Mutating a nanobody against a cytosolic protein from Granulibacter bethesdensis

The target was a cytosolic protein from Granulibacter bethesdensis, possibly a single domain of it.

Target sequence: MASSPELTLEPLPPHLQDDYLRLAVREIGECLADLGRVLAQGAREDNVGTRGSIAAGLERAARHIRGEREVVR

Starting nanobody, numbered sequentially rather than by an antibody scheme: EVQLLESGGGLVQPGGSLRLSCAASGRTISNYTLAWFRQAPGKERELVSEITPFGRTRYADSVKGRFTISRDNSKNTLYLQMNSLKPEDTAVYYCNAKYYGGDDTDEYWGQGTLVTVSS

Modelled complex:
Amino acid sequence: MASSPELTLEPLPPHLQDDYLRLAVREIGECLADLGRVLAQGAREDNVGTRGSIAAGLERAARHIRGEREVVR
Amino acid sequence: EVQLLESGGGLVQPGGSLRLSCAASGRTISNYTLAWFRQAPGKERELVSEITPFGRTRYADSVKGRFTISRDNSKNTLYLQMNSLKPEDTAVYYCNAKYYGGDDTDEYWGQGTLVTVSS
């Protein structure tokens, strides 16, 4: 099987930092809306992956707030 | 175990359109985050587009407005509609599926499908 590419963190160039803050705001809002849908369902075995995807989005937003982004190597 | 099989690549003229498909088998992928990546010769693999289980989408700036990612969970299939193709879009396109299950995190890749945009 092909191996997965590695994800690493790199600092954002200064000229992109405002753009990535805007992306973070959008992503947090979307994650909040999706978490609201999960709360209506309750924590269940069949939404573990969905809850995980929401968490991953919040983690990405946090990295963007810190001035970082993931790159594939 | 999940197997991903891409199709729909080919040779197309600039300005043309292609639709890529990625059929998943072995397990339903409705709770997976699905994505398309691409890799041109001599370049690093880059994210093209991503779609979450609730259908939220993200696009690389270079493809926004031209490409549309979608999923059909009833067919266990991911799609990428590529319009207004440019020579810069030439690459091998890979399907990716990632399950964020904490300790159960799984990630799968397809073999890739070649898209060539040339006059």
């Amino acid at each position: 099987m092909a191996s997965s590419p590695e994800l690493t963190l790199e600092p954002l160039p200064p000229h992109l930092q405002d753009d990535y803050l805007r992306l973070a705001v959008r992503e947090i809002g979307e994650c909040l809306a999706d978490l609201g849908r999960v709360l209506a369902q309750g924590a269940r075995e069949d939404n573990v992956g969905t809850r995980g995807s929401i968490a991953a989005g919040l983690e990405r937003a946090a990295r963007h707030i810190r001035g970082e982004r993931e790159v594939v190597r | 175990e999940v197997q991903l099989l891409e199709s729909g690549g080919g040779l197309v003229q600039p300005g043309g359109s292609l639709r890529l498909s990625c059929a998943a088998s072995g397990r339903t992928i409705s709770n997976y985050t699905l994505a398309w990546f691409r890799q041109a010769p001599g370049k690093e693999r880059e994210l093209v587009s991503e779609i979450t289980p609730f259908g939220r989408t993200r696009y690389a700036d270079s493809v926004k407005g031209r490409f549309t990612i979608s999923r059909d969970n009833s067919k266990n299939t991911l799609y990428l509609q590529m319009n207004s193709l440019k020579p810069e879009d030439t690459a091998v396109y890979y399907c990716n599926a990632k399950y964020y299950g904490g300790d159960d995190t799984d990630e799968y890749w397809g073999q890739g499908t070649l898209v060539t945009v040339s006059s």

All structures and binding outcomes here were computed, and no affinity measurement supports them.

The first candidate carried E50I/R56K, both in CDR2, and its predicted affinity was lower. The nanobody's Glu50 had formed a salt bridge with target Arg60, which isoleucine could not replace. Its Arg56 had lain against target Glu30 and Asp34, pairing with the charge of the latter, whereas lysine kept only the Glu30 contact. Framework Phe37 also picked up target Pro5. With salt bridges lost at both positions, neither mutation could be blamed alone.

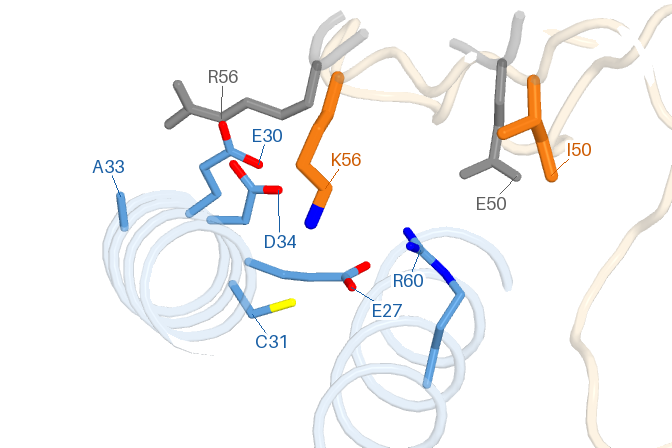
E50I/R56K near target Glu30, Asp34 and Arg60, with old side chains in gray, new ones in orange and target residues in blue. The close-ups each come from a single predicted structure, whose polar contacts are dashed; some don't hold up in repeat predictions, and the text doesn't count them.

Next came Y100F/E107K in CDR3, and predicted binding was far weaker. Tyr100 had rested on Gly52, Ser53 and Ala56 of a target helix, while Glu107 had no lasting contact. The candidate could not be placed reliably on the target, so the removed hydroxyl and the reversed charge both remained suspects.

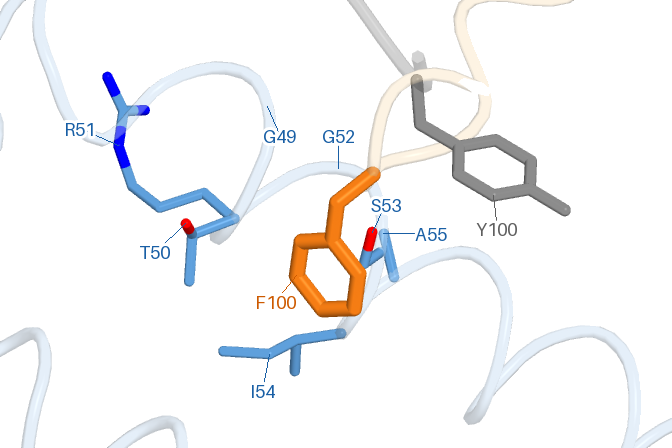
Y100F overlaid on the earlier design's pose, beside target residues Gly49 to Ala55.

E50I on its own was predicted to be tolerated, with about the same result as the parent sequence. The salt bridge to target Arg60 disappeared again, and isoleucine found no substitute. That pairing therefore seemed dispensable, which pointed to R56K as the likelier problem in the first candidate. The parent sequence was kept.

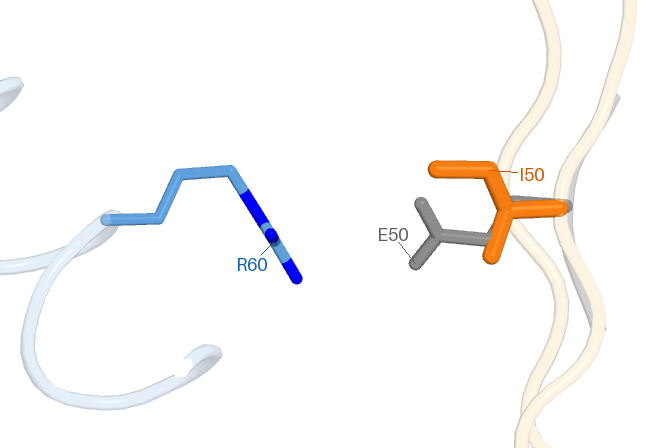
E50I next to target Arg60.

Y100W came out behind in the prediction. Tryptophan covered the same target Gly52, Ser53 and Ala56 as tyrosine, but framework Phe37 lost its contact with target Val72. The larger ring may have altered how the nanobody sat, without reaching any new partner.

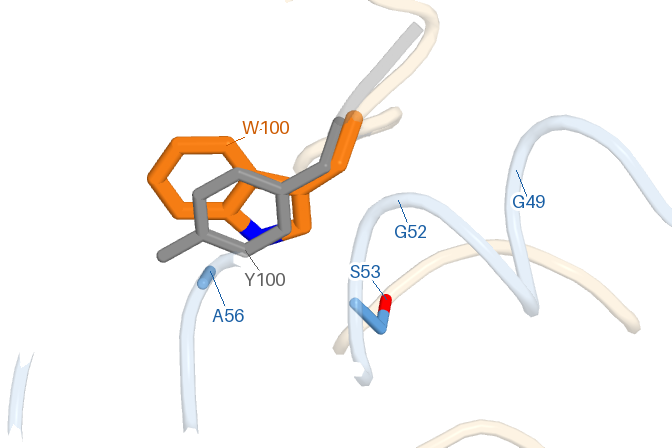
Y100W with target Gly49, Gly52, Ser53 and Ala56.

R56G was predicted to be severely damaging, and no trustworthy arrangement of the complex emerged. Glycine removed the whole side chain that had met target Glu30 and Asp34. Because this mutation came alone, it was good evidence that Arg56 mattered, probably by supplying reach and positive charge to an acidic stretch of helix.

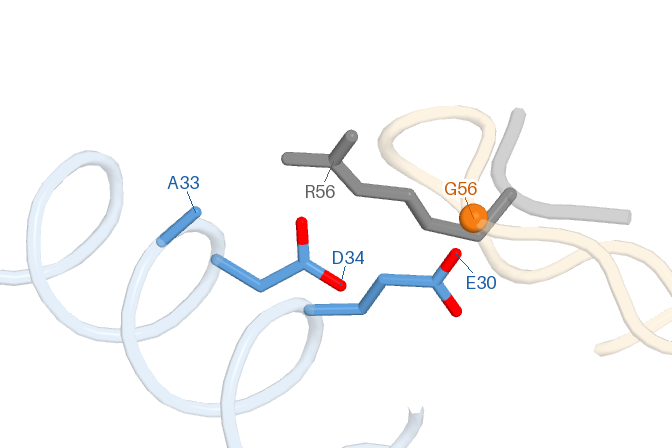
R56G with target Glu30, Ala33 and Asp34.

With N31H/R56K, predicted affinity was essentially unchanged. In CDR1, Asn31 had touched target Gly49 and hydrogen bonded to Thr50 and the Asp46 backbone. Histidine kept all of this and also leaned on Asp46 and Asn47. Lys56 stayed against target Glu30 but paired with Glu27 in place of Asp34, close to the like charge of Arg60.

The nanobody also shifted, so that its Glu44 formed a salt bridge with target Arg73, while its Arg45 and Trp109 left target Pro5. Lysine could thus be accommodated at position 56 in this setting, perhaps because new contacts offset the losses. Neither mutation was retained.

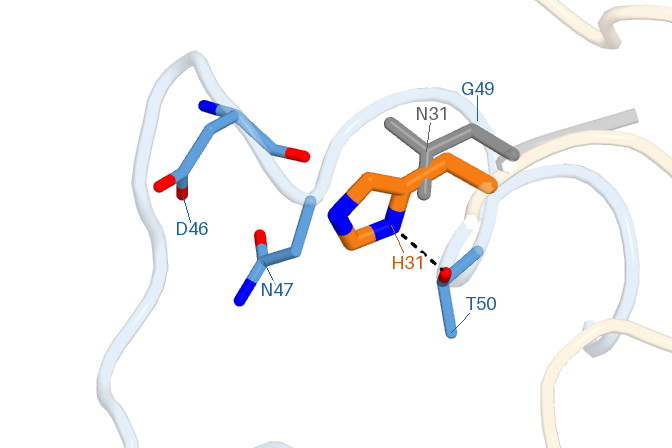
N31H with target Asp46, Asn47, Gly49 and Thr50.

The candidate N31D/D106Y came out ahead in the prediction and became the parent sequence. Asp31 gave up the bond to the target's Asp46 backbone, but hydrogen bonded to the backbone of Val48, Gly49 and Thr50, kept the Thr50 side-chain bond and nestled against Asn47 and Gly49. A carboxylate suits the exposed backbone NH groups at the start of a helix, which offered a plausible explanation. Position 106 in CDR3 had no stable target contact before or after, although its share in the gain was not isolated.

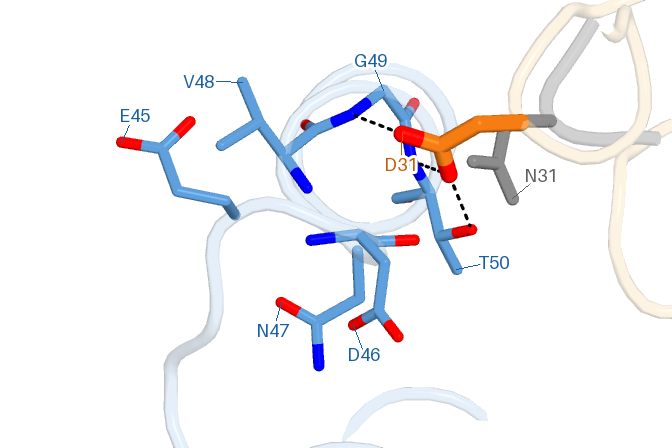
N31D beside target residues Glu45 to Thr50.

R56E made predicted binding much weaker than that of the new parent sequence, and left the binding mode unresolved. Arginine had contacted target Glu30 and formed a salt bridge with Asp34. Glutamate would bring negative charge to those same acids, so repulsion probably added to the loss of the bridge.

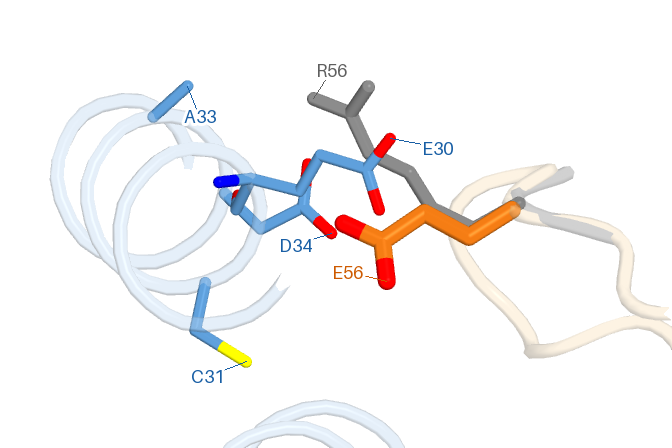
R56E overlaid on the earlier design's pose, with target Glu30, Cys31, Ala33 and Asp34.

For R56S/Y100P, predicted affinity was also far lower, with no dependable model of the complex. Serine lacked the charge and length that had served target Glu30 and Asp34. Proline removed the aromatic ring from target Gly52, Ser53 and Ala56 and would constrain CDR3. Either mutation might have been enough.

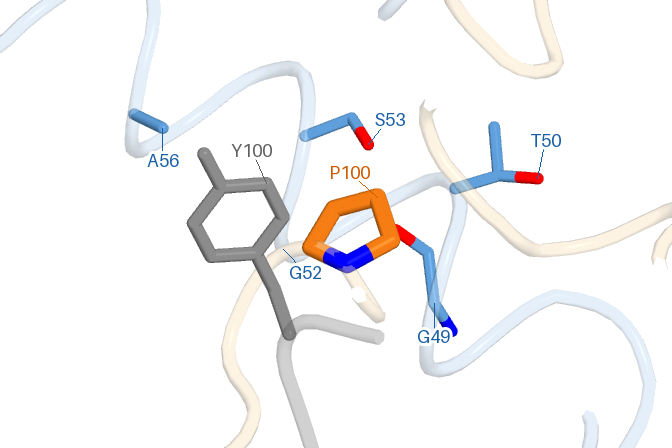
Y100P overlaid on the earlier design's pose, with target Gly49, Thr50, Gly52, Ser53 and Ala56.

D31L/G101D fell far behind in the prediction, and its position on the target was uncertain. A leucine side chain could not accept the hydrogen bonds that Asp31 had received from target Val48, Gly49 and Thr50. In CDR3, Gly101 had only grazed target Val48, and aspartate added bulk and charge there. The two effects could not be separated.

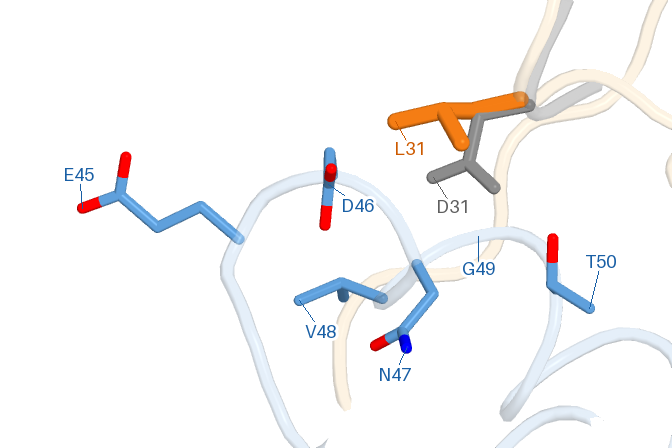
D31L beside target residues Glu45 to Thr50.

T52A, in CDR2, was predicted to be advantageous and was carried forward. Thr52 had made no persistent target contact, and alanine merely brushed target Ser53. The more telling change was at the nanobody's Arg56, which now touched target Cys31 and hydrogen bonded to both the backbone and side chain of Ser53. Asp31 meanwhile lost its bond to the target's Val48 backbone. Trimming residue 52 may have given the arginine room to settle between the target's helices.

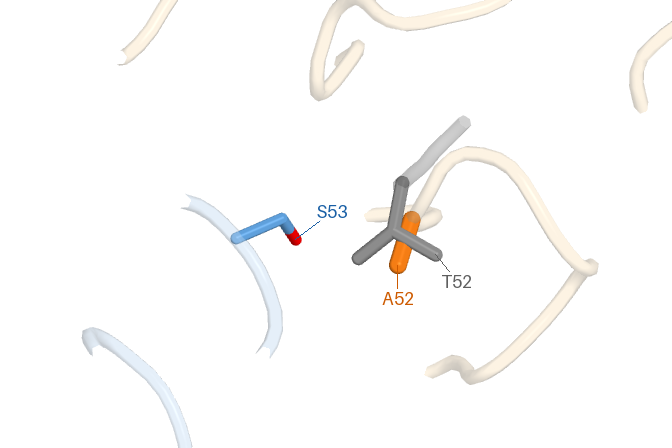
T52A next to target Ser53.

Y100F/Y108H gave weaker predicted binding than the updated parent sequence. Phenylalanine still lay over target Gly52, Ser53 and Ala56, and position 108 in CDR3 made no regular contact as either residue. The contacts did not explain the decline, though they showed that a bound arrangement could be modelled without the Tyr100 hydroxyl.

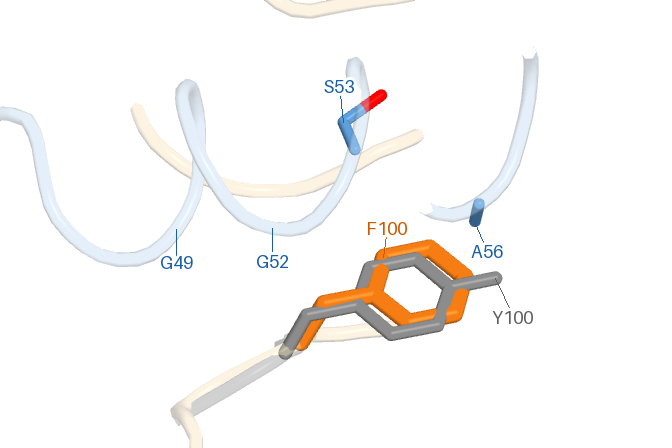
Y100F with target Gly49, Gly52, Ser53 and Ala56.

Y99D/Y108S was predicted to be damaging. Tyr99 in CDR3 had sat against target Gly49, which the shorter aspartate hardly reached, and Ser108 made no stable contact. Glycine leaves the backbone exposed for a flat ring to cover, so losing that cover was a reasonable explanation, although a contribution from Y108S remained possible.

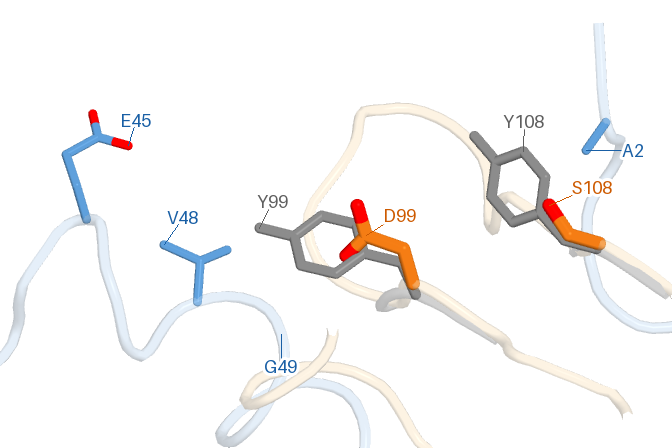
Y99D/Y108S with target Ala2, Glu45, Val48 and Gly49.

With Y99P/Y108F, predicted affinity was much lower, and no convincing complex was obtained. Proline took away the ring that had covered target Gly49 and may have distorted the loop next to Tyr100. The conservative exchange at position 108, which had not engaged the target, seemed the less likely cause.

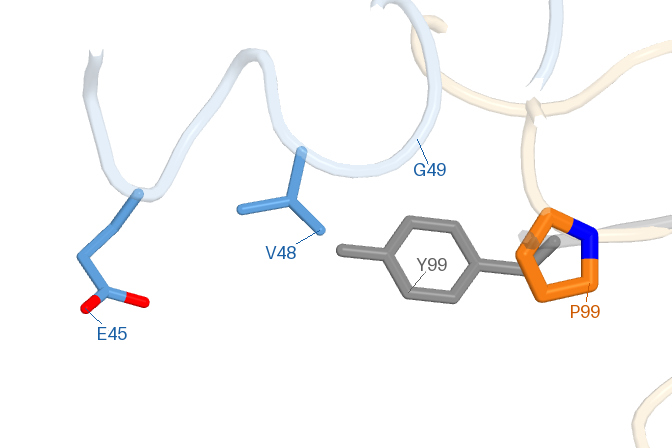
Y99P overlaid on the earlier design's pose, with target Glu45, Val48 and Gly49.

Y100S alone led to weaker predicted binding. Where tyrosine had spanned target Gly52, Ser53 and Ala56, serine made only a glancing contact with Gly52. A hydroxyl on a short side chain was apparently no replacement for a ring lying across these small residues.

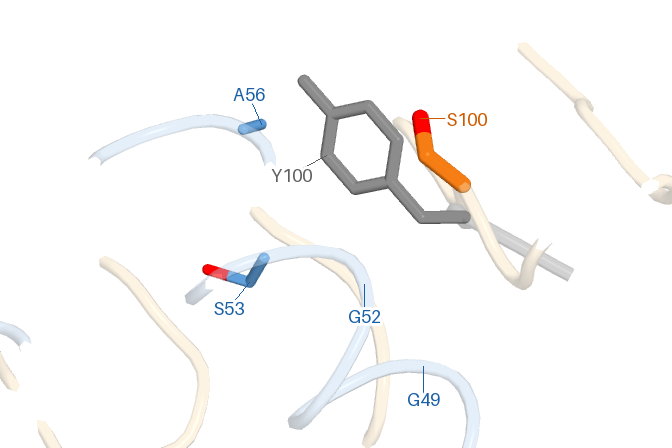
Y100S with target Gly49, Gly52, Ser53 and Ala56.

R58G/Y100E was predicted to be strongly damaging. In CDR2, glycine removed Arg58's contact with target Arg60, along with the closeness of their like charges. Glu100 reached only target Gly52, and Arg56 lost target Cys31. Gains elsewhere did not compensate: Asp31 formed a backbone-to-backbone hydrogen bond with target Thr50, Glu44 met target Arg73, and Arg45 met target Pro5. Any relief of repulsion at position 58 could not be judged apart from the loss of the Tyr100 ring.

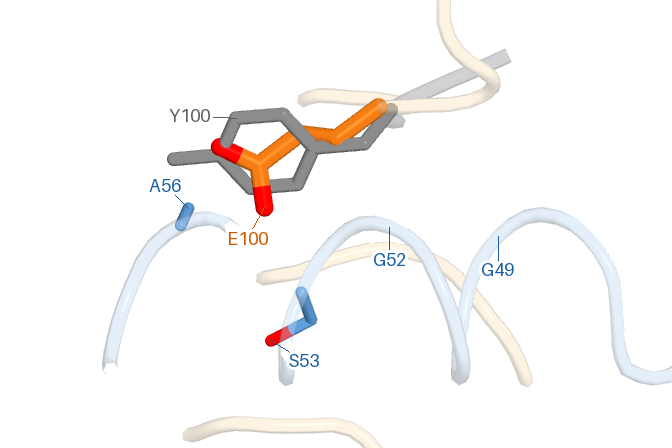
Y100E with target Gly49, Gly52, Ser53 and Ala56.

For T33D/Y108W, predicted affinity was higher, and both mutations were kept. In CDR1, Asp33 hydrogen bonded to target Ser53 just as threonine had, while Trp108 had no steady partner on the target. A charged acceptor might strengthen that bond, or tryptophan might support CDR3, but the contacts did not reveal which mutation helped.

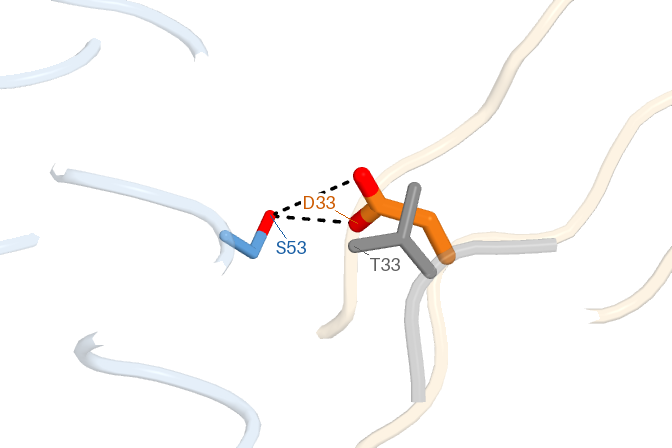
T33D next to target Ser53.

That candidate was the best overall. It combined N31D/T33D/T52A/D106Y/Y108W, had a confidently modelled interface and was predicted to bind far more strongly than the starting nanobody.

Final sequence: EVQLLESGGGLVQPGGSLRLSCAASGRTISDYDLAWFRQAPGKERELVSEIAPFGRTRYADSVKGRFTISRDNSKNTLYLQMNSLKPEDTAVYYCNAKYYGGDDTYEWWGQGTLVTVSS

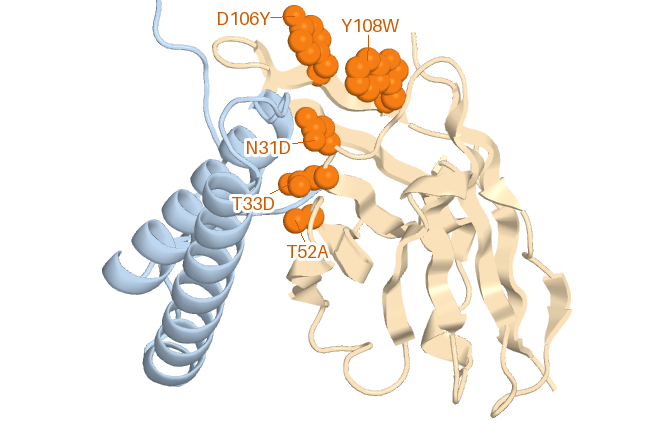
The final complex, with the target in pale blue, the nanobody in pale orange and side chains that differ from the start as orange spheres.

For this target, the predictions favored a long, positive side chain at nanobody position 56, preferably arginine. In the final model it formed salt bridges with target Glu27 and Asp34, touched Glu30 and Cys31, and hydrogen bonded to Ser53. They also favored a small alanine at position 52 and tyrosines at 99 and 100, covering target Gly49, Gly52, Ser53 and Ala56.

In CDR1, the favored designs had aspartate at 31 and 33. Each arrived with a second mutation, and only Asp33's bond to target Ser53 and Asp31's contact with target Gly49 persisted in the final model. The nanobody's Pro53 lay against target Thr50 and Ser53, and its Phe54 against Asp34, Arg37, Val38, Gln41 and Thr50, while framework Phe37, Glu44, Arg45 and Leu47 met target Val72 and Arg73. None of these was varied, so their preferences remained untested. The salt bridge from Glu50 to target Arg60 appeared optional.

The predictions argued most clearly against glycine or an acid at position 56, and against serine or tryptophan at 100. On the less certain evidence of paired mutations, they also discouraged leucine at 31 and proline or an acid in place of Tyr99 or Tyr100.